User: The target is an Activator of Hsp90 ATPase homologue 1/2-like C-terminal domain-containing protein, and the design is a 66-residue minibinder.

Target sequence: MSEPIVITRTFAASRERVFDAWTSPADFSTWFGTAAVDVPLDTLRMDVRVGGAWSAVMRLPDGGSIDWAGEYVELDRPSRIAMTMTDRPDQPAGEPLTVDLEEVAGGATRMTMTQRAGEFTPEQREMTMQGWGAFLDVMEGLVAPDGAGVGR

Starting binder: MTKEEKIEIIKELIEELDKEYRKAVEDYKNAPPGSGESNFIYLVGIIETYEKEKKILEELLKELKE

Structure prediction before any mutation:
Amino acid sequence: MSEPIVITRTFAASRERVFDAWTSPADFSTWFGTAAVDVPLDTLRMDVRVGGAWSAVMRLPDGGSIDWAGEYVELDRPSRIAMTMTDRPDQPAGEPLTVDLEEVAGGATRMTMTQRAGEFTPEQREMTMQGWGAFLDVMEGLVAPDGAGVGR
Amino acid sequence: MTKEEKIEIIKELIEELDKEYRKAVEDYKNAPPGSGESNFIYLVGIIETYEKEKKILEELLKELKE
């Protein structure tokens, strides 16, 4: 039995702003990427509703790509998102990734993201946390105070 | 240790880092179906770690060559 991966991050932004960063195509394509990997906006499809599908093509530094796909399972704005996420879109989706948003002091948001680890090795768990960390660093900059009031 | 010796050591570290990265990407691509099927963000972690470490080494190399 494997433990899930749980990532907790605090953002200097409202829950609505963080929720919208996950569900706005322009925002998602910006932070679901770094200087090394990116998702061109024109490859991103997001039908943001329960039962809606999403897909993206992530470009890798060596010219390869990852085809991402999934489905929104739960959307409770501004508090919770559940969505499937796989880079094997020709196979059945796994358990949903969940995002819970809690208001904390100063109007900031504590995000708790939970992902099934499956049979990840300790190294794979560590690299997954590093990968999410890189994306969430971009999101932190994206939602920071000069974006305050947007999606209020 | 001379400046030239330091430069050669950093170049060797970059070469070894490149080899480790290529092996990790190959291992990811050869992983059997269903292995970590719900989320393969760990490849992103591999890429980001490699890019970060390589950037540090390249910056050191640049400083030594100036």
């Amino acid at each position: 039995m494997s433990e899930p991966i749980v990532i907790t991050r605090t953002f200097a932004a409202s829950r609505e702003r963080v929720f919208d960063a996950w569900t706005s195509p322009a925002d998602f394509s910006t932070w679901f990427g770094t200087a090394a990997v990116d998702v061109p906006l024109d490859t991103l499809r997001m039908d943001v509703r329960v039962g809606g599908a999403w897909s993206a093509v992530m470009r890798l530094p060596d010219g390869g790509s990852i085809d991402w796909a999934g489905e929104y399972v739960e959307l409770d704005r501004p508090s919770r998102i559940a969505m499937t996420m796989t880079d094997r879109p020709d196979q059945p989706a796994g358990e949903p990734l969940t995002v819970d948003l809690e208001e904390v002091a100063g109007g900031a948001t504590r995000m708790t993201m939970t992902q099934r680890a499956g049979e990840f090795t300790p190294e794979q768990r560590e690299m997954t946390m590093q990968g999410w960390g890189a994306f969430l660093d971009v999101m932190e900059g994206l939602v920071a105070p000069d974006g305050a009031g947007v999606g209020r | 240790m001379t400046k030239e010796e330091k430069i050669e050591i950093i170049k060797e570290l970059i070469e070894e880092l490149d080899k480790e990265y290529r092996k990790a990407v190959e291992d990811y691509k050869n992983a059997p179906p269903g292995s970590g099927e719900s989320n393969f963000i760990y490849l992103v972690g591999i890429i980001e770690t490699y890019e970060k470490e390589k950037k540090i080494l390249e910056e050191l190399l640049k400083e030594l060559k100036e």

What is the site like?

Expert: It centers on a hydrophobic pocket lined by target F32, W68, W132 and F135, with polar T34 and D87 nearby. The binder's second helix sets I41 into the pocket, while its first helix and connecting loop add hydrogen bonds. All structures and binding effects here are computed predictions rather than experimental measurements. Each step starts from the baseline, the best design so far.

User: What does V44Q+E48I do?

Expert: Predicted binding is reduced, so the baseline stays. On the second helix, Q44 keeps valine's contacts with target G131 and F135 and hydrogen-bonds to T34, while I48 gives up glutamate's bond to that threonine. The bond merely moves, and binder I41 loses touch with target F32.

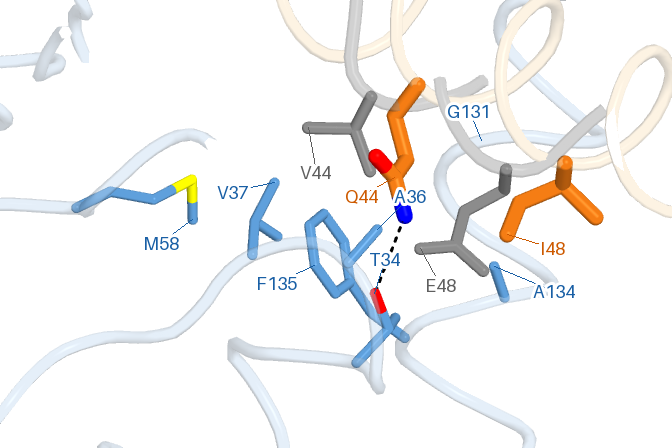
V44Q+E48I near target T34, G131 and F135, with old side chains gray, new ones orange and target residues blue. The close-ups each come from a single predicted structure, whose polar contacts are dashed; the description keeps to bonds found in a majority of the models.

User: And P33S+E37A+E48D?

Expert: It ranks lower. In the binder loop, S33 only grazes target Q91, where proline rested, and position 37 remains peripheral. Binder D48 loses the bond to target T34, perhaps because aspartate is shorter.

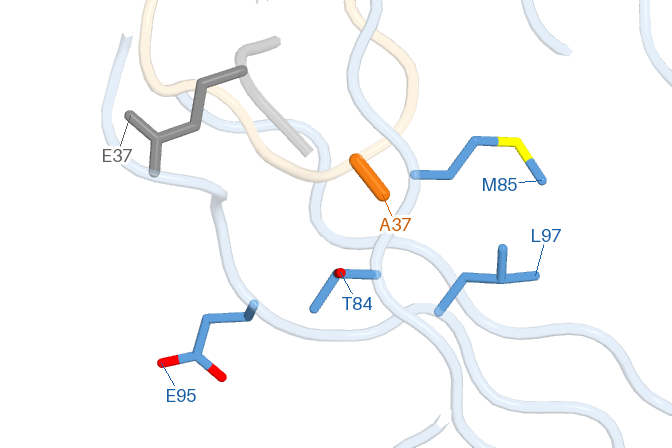
E37A near target M85 and E95, with the old binder laid onto the new pose.

User: What about A31M+G45P?

Expert: Predicted binding is improved, and this becomes the baseline. Loop residue M31 reaches target F120, and its backbone hydrogen-bonds to R88. In the second helix, P45 rests against target M127 and Q130, which glycine hardly reached. Proline often disrupts helices, but here its ring may supply missing surface. Either change could be responsible.

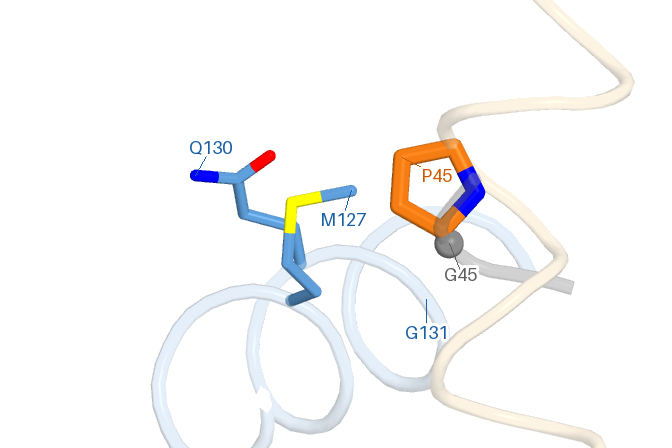
G45P beside target M127, Q130 and G131.

User: How does F40Y+P45S+E51Y fare?

Expert: It ranks far worse. In the baseline, binder F40 nestles among target M58, L60, I66 and W68. Tyrosine loses all four, suggesting its hydroxyl suits this greasy patch poorly. Binder S45 hydrogen-bonds to target Q130, and Y51 trades target P61 for A35.

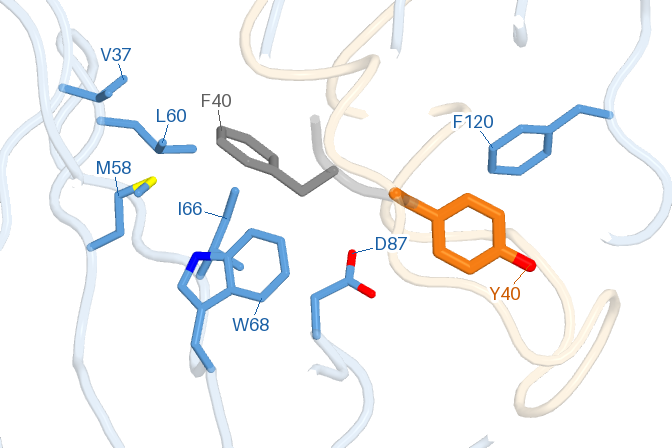
F40Y with target M58, L60, I66, W68 and F120.

User: What happens with M31F+I41A+Y42L?

Expert: This is expected to hurt badly. Binder A41 no longer reaches target W68 or F135, probably leaving the pocket underfilled. Binder L42 loses target Q124, and F31 picks it up but lacks the backbone bond to R88.

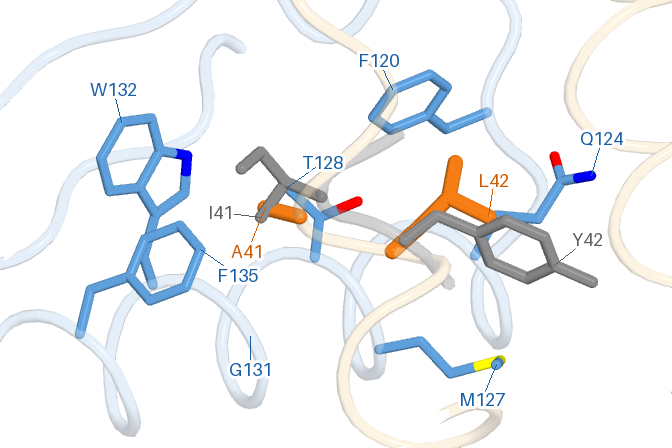
I41A+Y42L facing target Q124, M127, W132 and F135.

User: And E37N+I41M+Y42M?

Expert: It ranks higher and is carried forward. Binder M41 keeps isoleucine's pocket contacts except target W68, while M42 adds target F120 to Q124 and M127. In the loop, N37 exchanges a salt bridge with target R116 for contact with Q115. Flexible methionines may mold well to this surface, though their effect is not isolated.

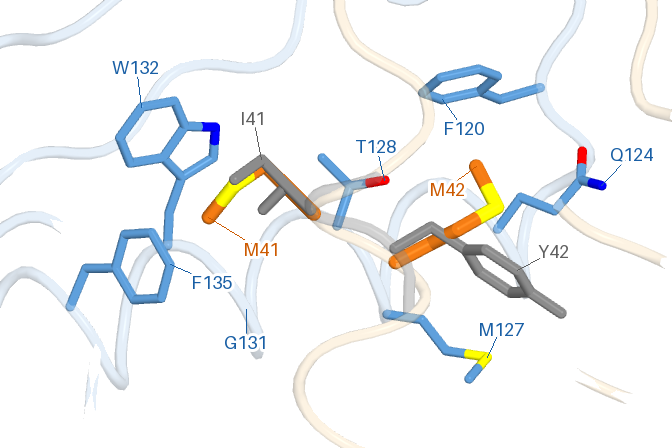
I41M+Y42M facing target F120, M127, W132 and F135.

User: What does M42T+P45M+I47A give?

Expert: The step is computed to be unfavorable. Binder T42 loses target F120 and Q124, and A47 loses target V37. Binder M45 adds target G131, apparently too little to offset two shortened side chains.

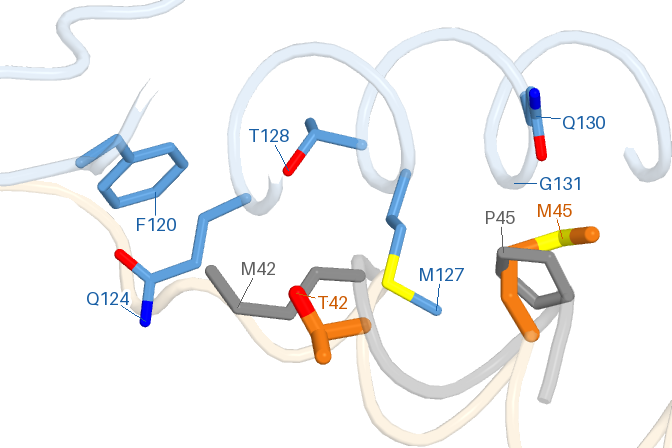
M42T+P45M near target F120, Q124, M127 and G131.

User: How about M42E+E48R?

Expert: Predicted binding is reduced. Binder E42 hydrogen-bonds to target Q124 but leaves F120, while R48 moves from target T34 to A134. A charge at 42 may be a poor match for its largely nonpolar neighbors.

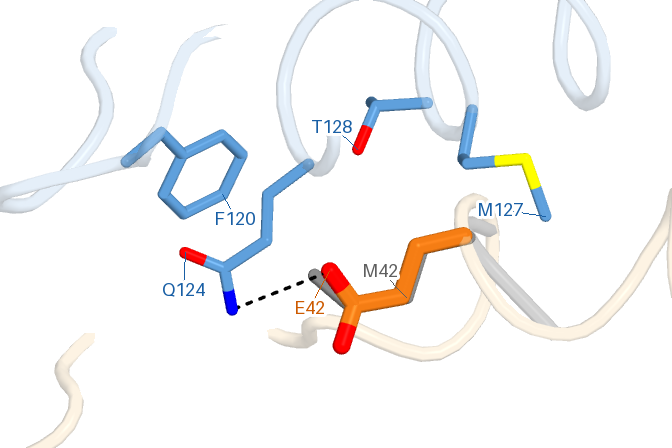
M42E beside target F120, Q124 and M127.

User: And S35T+F40M+V44L?

Expert: It ranks worse. Loop residue T35 meets target F120, binder M40 swaps target L60 for V37, and L44 also reaches that valine. The contacts don't readily explain the drop, though methionine may fill the space less well than a flat ring.

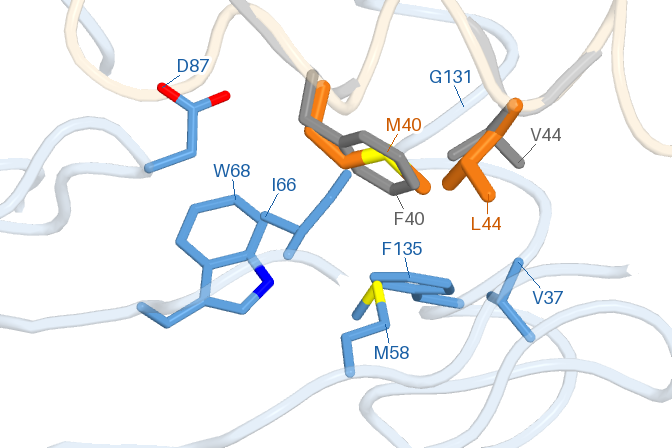
F40M+V44L among target V37, M58, W68 and F135.

User: What about S38E+F40G+M41F?

Expert: Predicted binding is sharply reduced. Binder F41 reaches more of the aromatic pocket, and loop residue E38 hydrogen-bonds to target Q115. But G40 retains only a backbone bond to target D87. Removing the ring probably leaves a cavity, and glycine may also loosen the helix.

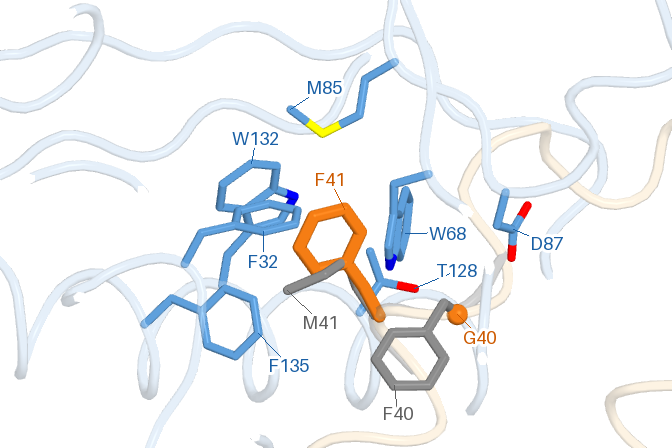
F40G+M41F with target F32, W68, D87 and W132.

User: How does P33I+V44A+E48P compare?

Expert: It ranks far lower. Binder I33 shifts from target Q91 to R88, A44 loses target F135 and only skims G131, and P48 drops the bond to target T34. A proline this far into the helix may also distort it.

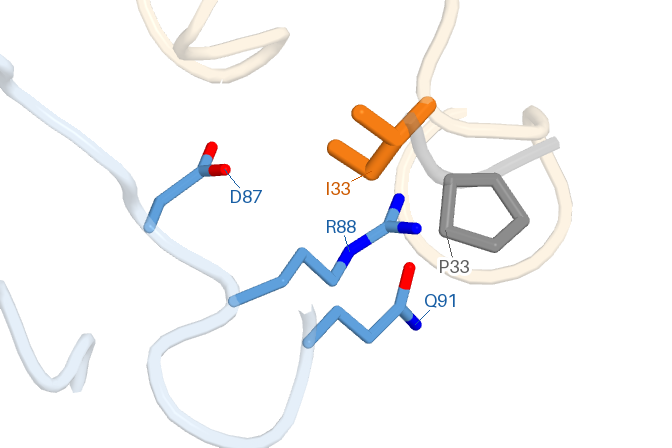
P33I near target D87, R88 and Q91.

User: And S35E+F40H+E51K?

Expert: This is computed to be strongly unfavorable. Binder H40 hydrogen-bonds to target D87 but abandons the hydrophobic patch. Binder E35 lies near target E119, where like charges probably repel. K51 keeps glutamate's contacts.

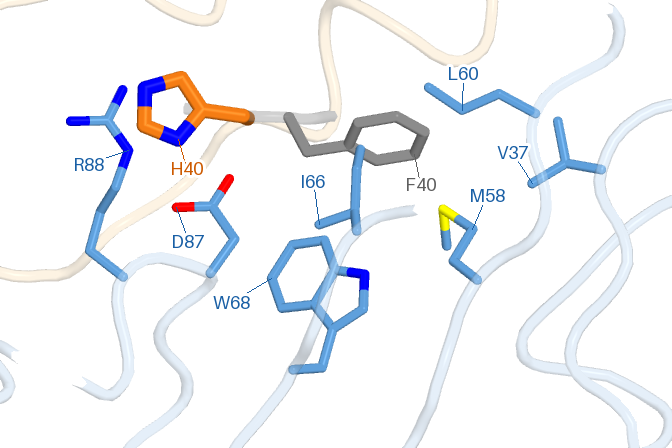
F40H with target M58, I66, W68 and D87.

User: What does M31H+S38Y do?

Expert: The pair is expected to hurt. Binder H31 preserves the backbone bond to target R88, but Y38 finds no stable partner, whereas serine touched target W68. The ring may be too bulky for this part of the loop.

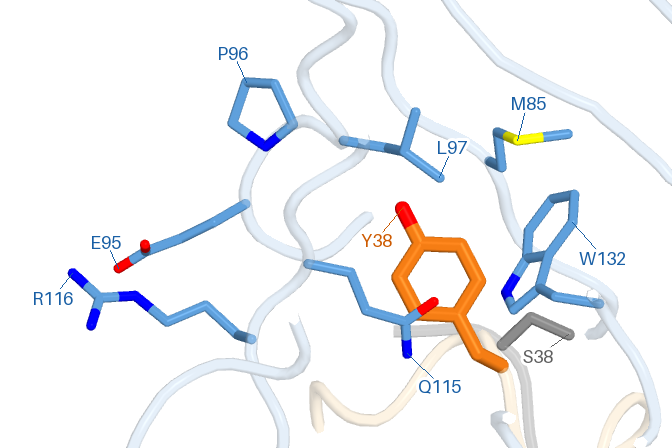
S38Y near target M85, E95 and Q115.

User: What about E48V+E51K?

Expert: Predicted binding is essentially unchanged, and the baseline stays. Binder K51 still lies against target A36 and P61, while V48 loses the bond to target T34. That bond therefore looks dispensable, so its loss alone is a doubtful explanation for earlier setbacks.

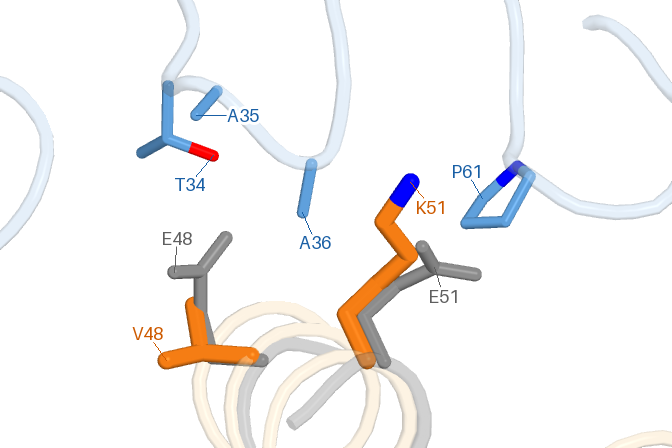
E48V+E51K beside target T34, A36 and P61.

User: And F40M+M41Q+V44E?

Expert: The design ranks lower. Binder M40 keeps much of the hydrophobic patch, and Q41 matches methionine's contacts. Binder E44 takes over the bond to target T34 but loses F135. Burying polar groups at 41 and 44 may cost more than that bond returns.

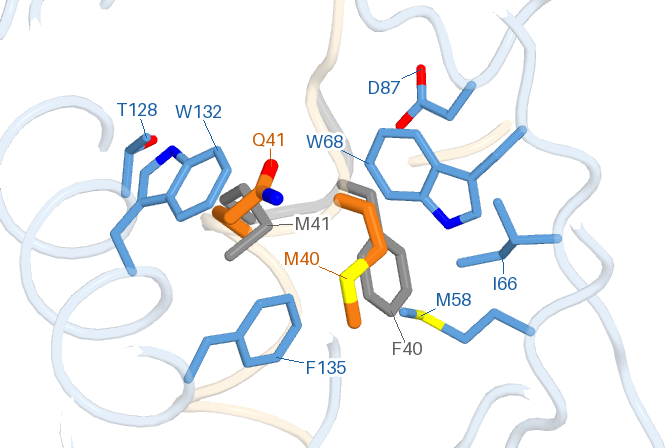
F40M+M41Q among target M58, W68, W132 and F135.

User: How does Y21R+Y28F+F40I fare?

Expert: Predicted binding is reduced. On the first helix, R21 gains a salt bridge with target D62, but F28 lacks the hydroxyl that bonded to target D87. Binder I40 loses target M58 and L60. These losses plausibly outweigh the new charge pair.

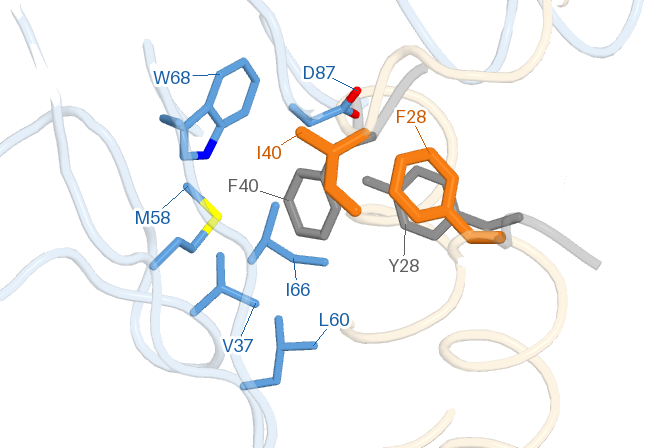
Y28F+F40I with target M58, L60, I66 and D87.

User: What happens with Y28Q+F40H+E48R?

Expert: It ranks much worse. Binder Q28 loses tyrosine's hold on target I66 and D87, H40 again forfeits the hydrophobic patch, and R48 leaves target T34. The two original rings both touch target I66, so replacing them together probably uncovers that surface.

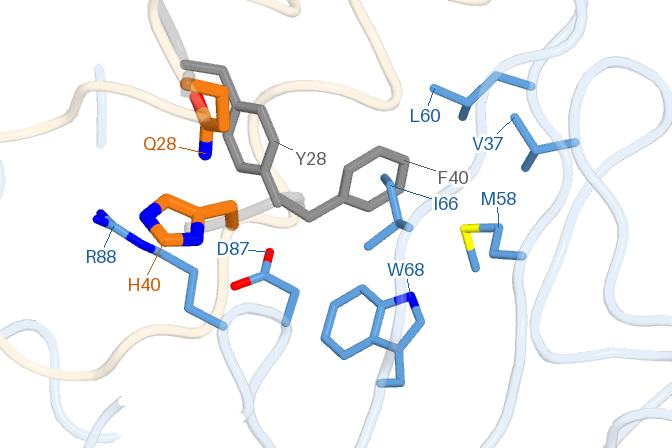
Y28Q+F40H with target I66, W68, D87 and R88.

User: And G34S+S35L+V44Y?

Expert: It ranks better and becomes the baseline. Binder Y44 keeps target G131 and F135, adds A36, V37 and A134, and hydrogen-bonds to T34. Two previously idle loop positions also engage: S34 meets target A117 and F120 and bonds to the G118 backbone, while L35 lies along target R116 to G118. The gain could come from the ring, the loop or both.

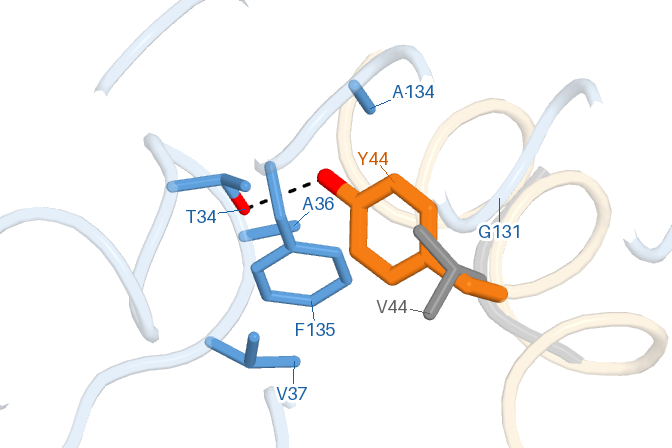
V44Y among target T34, A36, V37, A134 and F135.

User: Which design is best overall?

Expert: That baseline, which carries A31M+G34S+S35L+E37N+I41M+Y42M+V44Y+G45P. It ranks far higher than the start, and its interface is predicted with confidence.

Final binder: MTKEEKIEIIKELIEELDKEYRKAVEDYKNMPPSLGNSNFMMLYPIIETYEKEKKILEELLKELKE

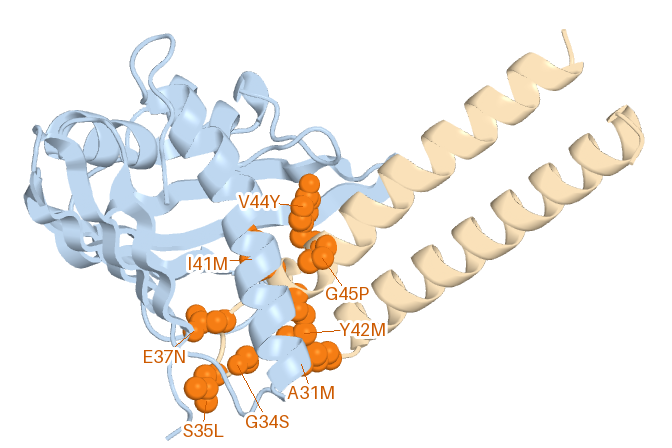
The final complex, with the target pale blue, the binder pale orange and side chains that differ from the start as orange spheres.

User: What does this target want from a binder?

Expert: The predictions favor a well-filled hydrophobic core on the second helix, although grouped changes make each preference an inference. Binder position 40 favors phenylalanine against target M58, I66 and W68; every step replacing it ranks lower, especially those with glycine, histidine or tyrosine. Methionine suits 41 in the aromatic pocket and 42 beside target F120. Tyrosine at 44 combines broad contact with a hydrogen bond, and proline fits at 45.

Around that core, they favor binder Y28 bonding to target D87, a small residue at 38, and a loop that follows target R116 to F120. Binder positions 48 and 51 look more tolerant, accepting valine and lysine together. The predictions argue against shrinking or charging the core side chains, putting proline at 48, or placing an acid beside target E119. A new hydrogen bond is not expected to make up for lost hydrophobic fit.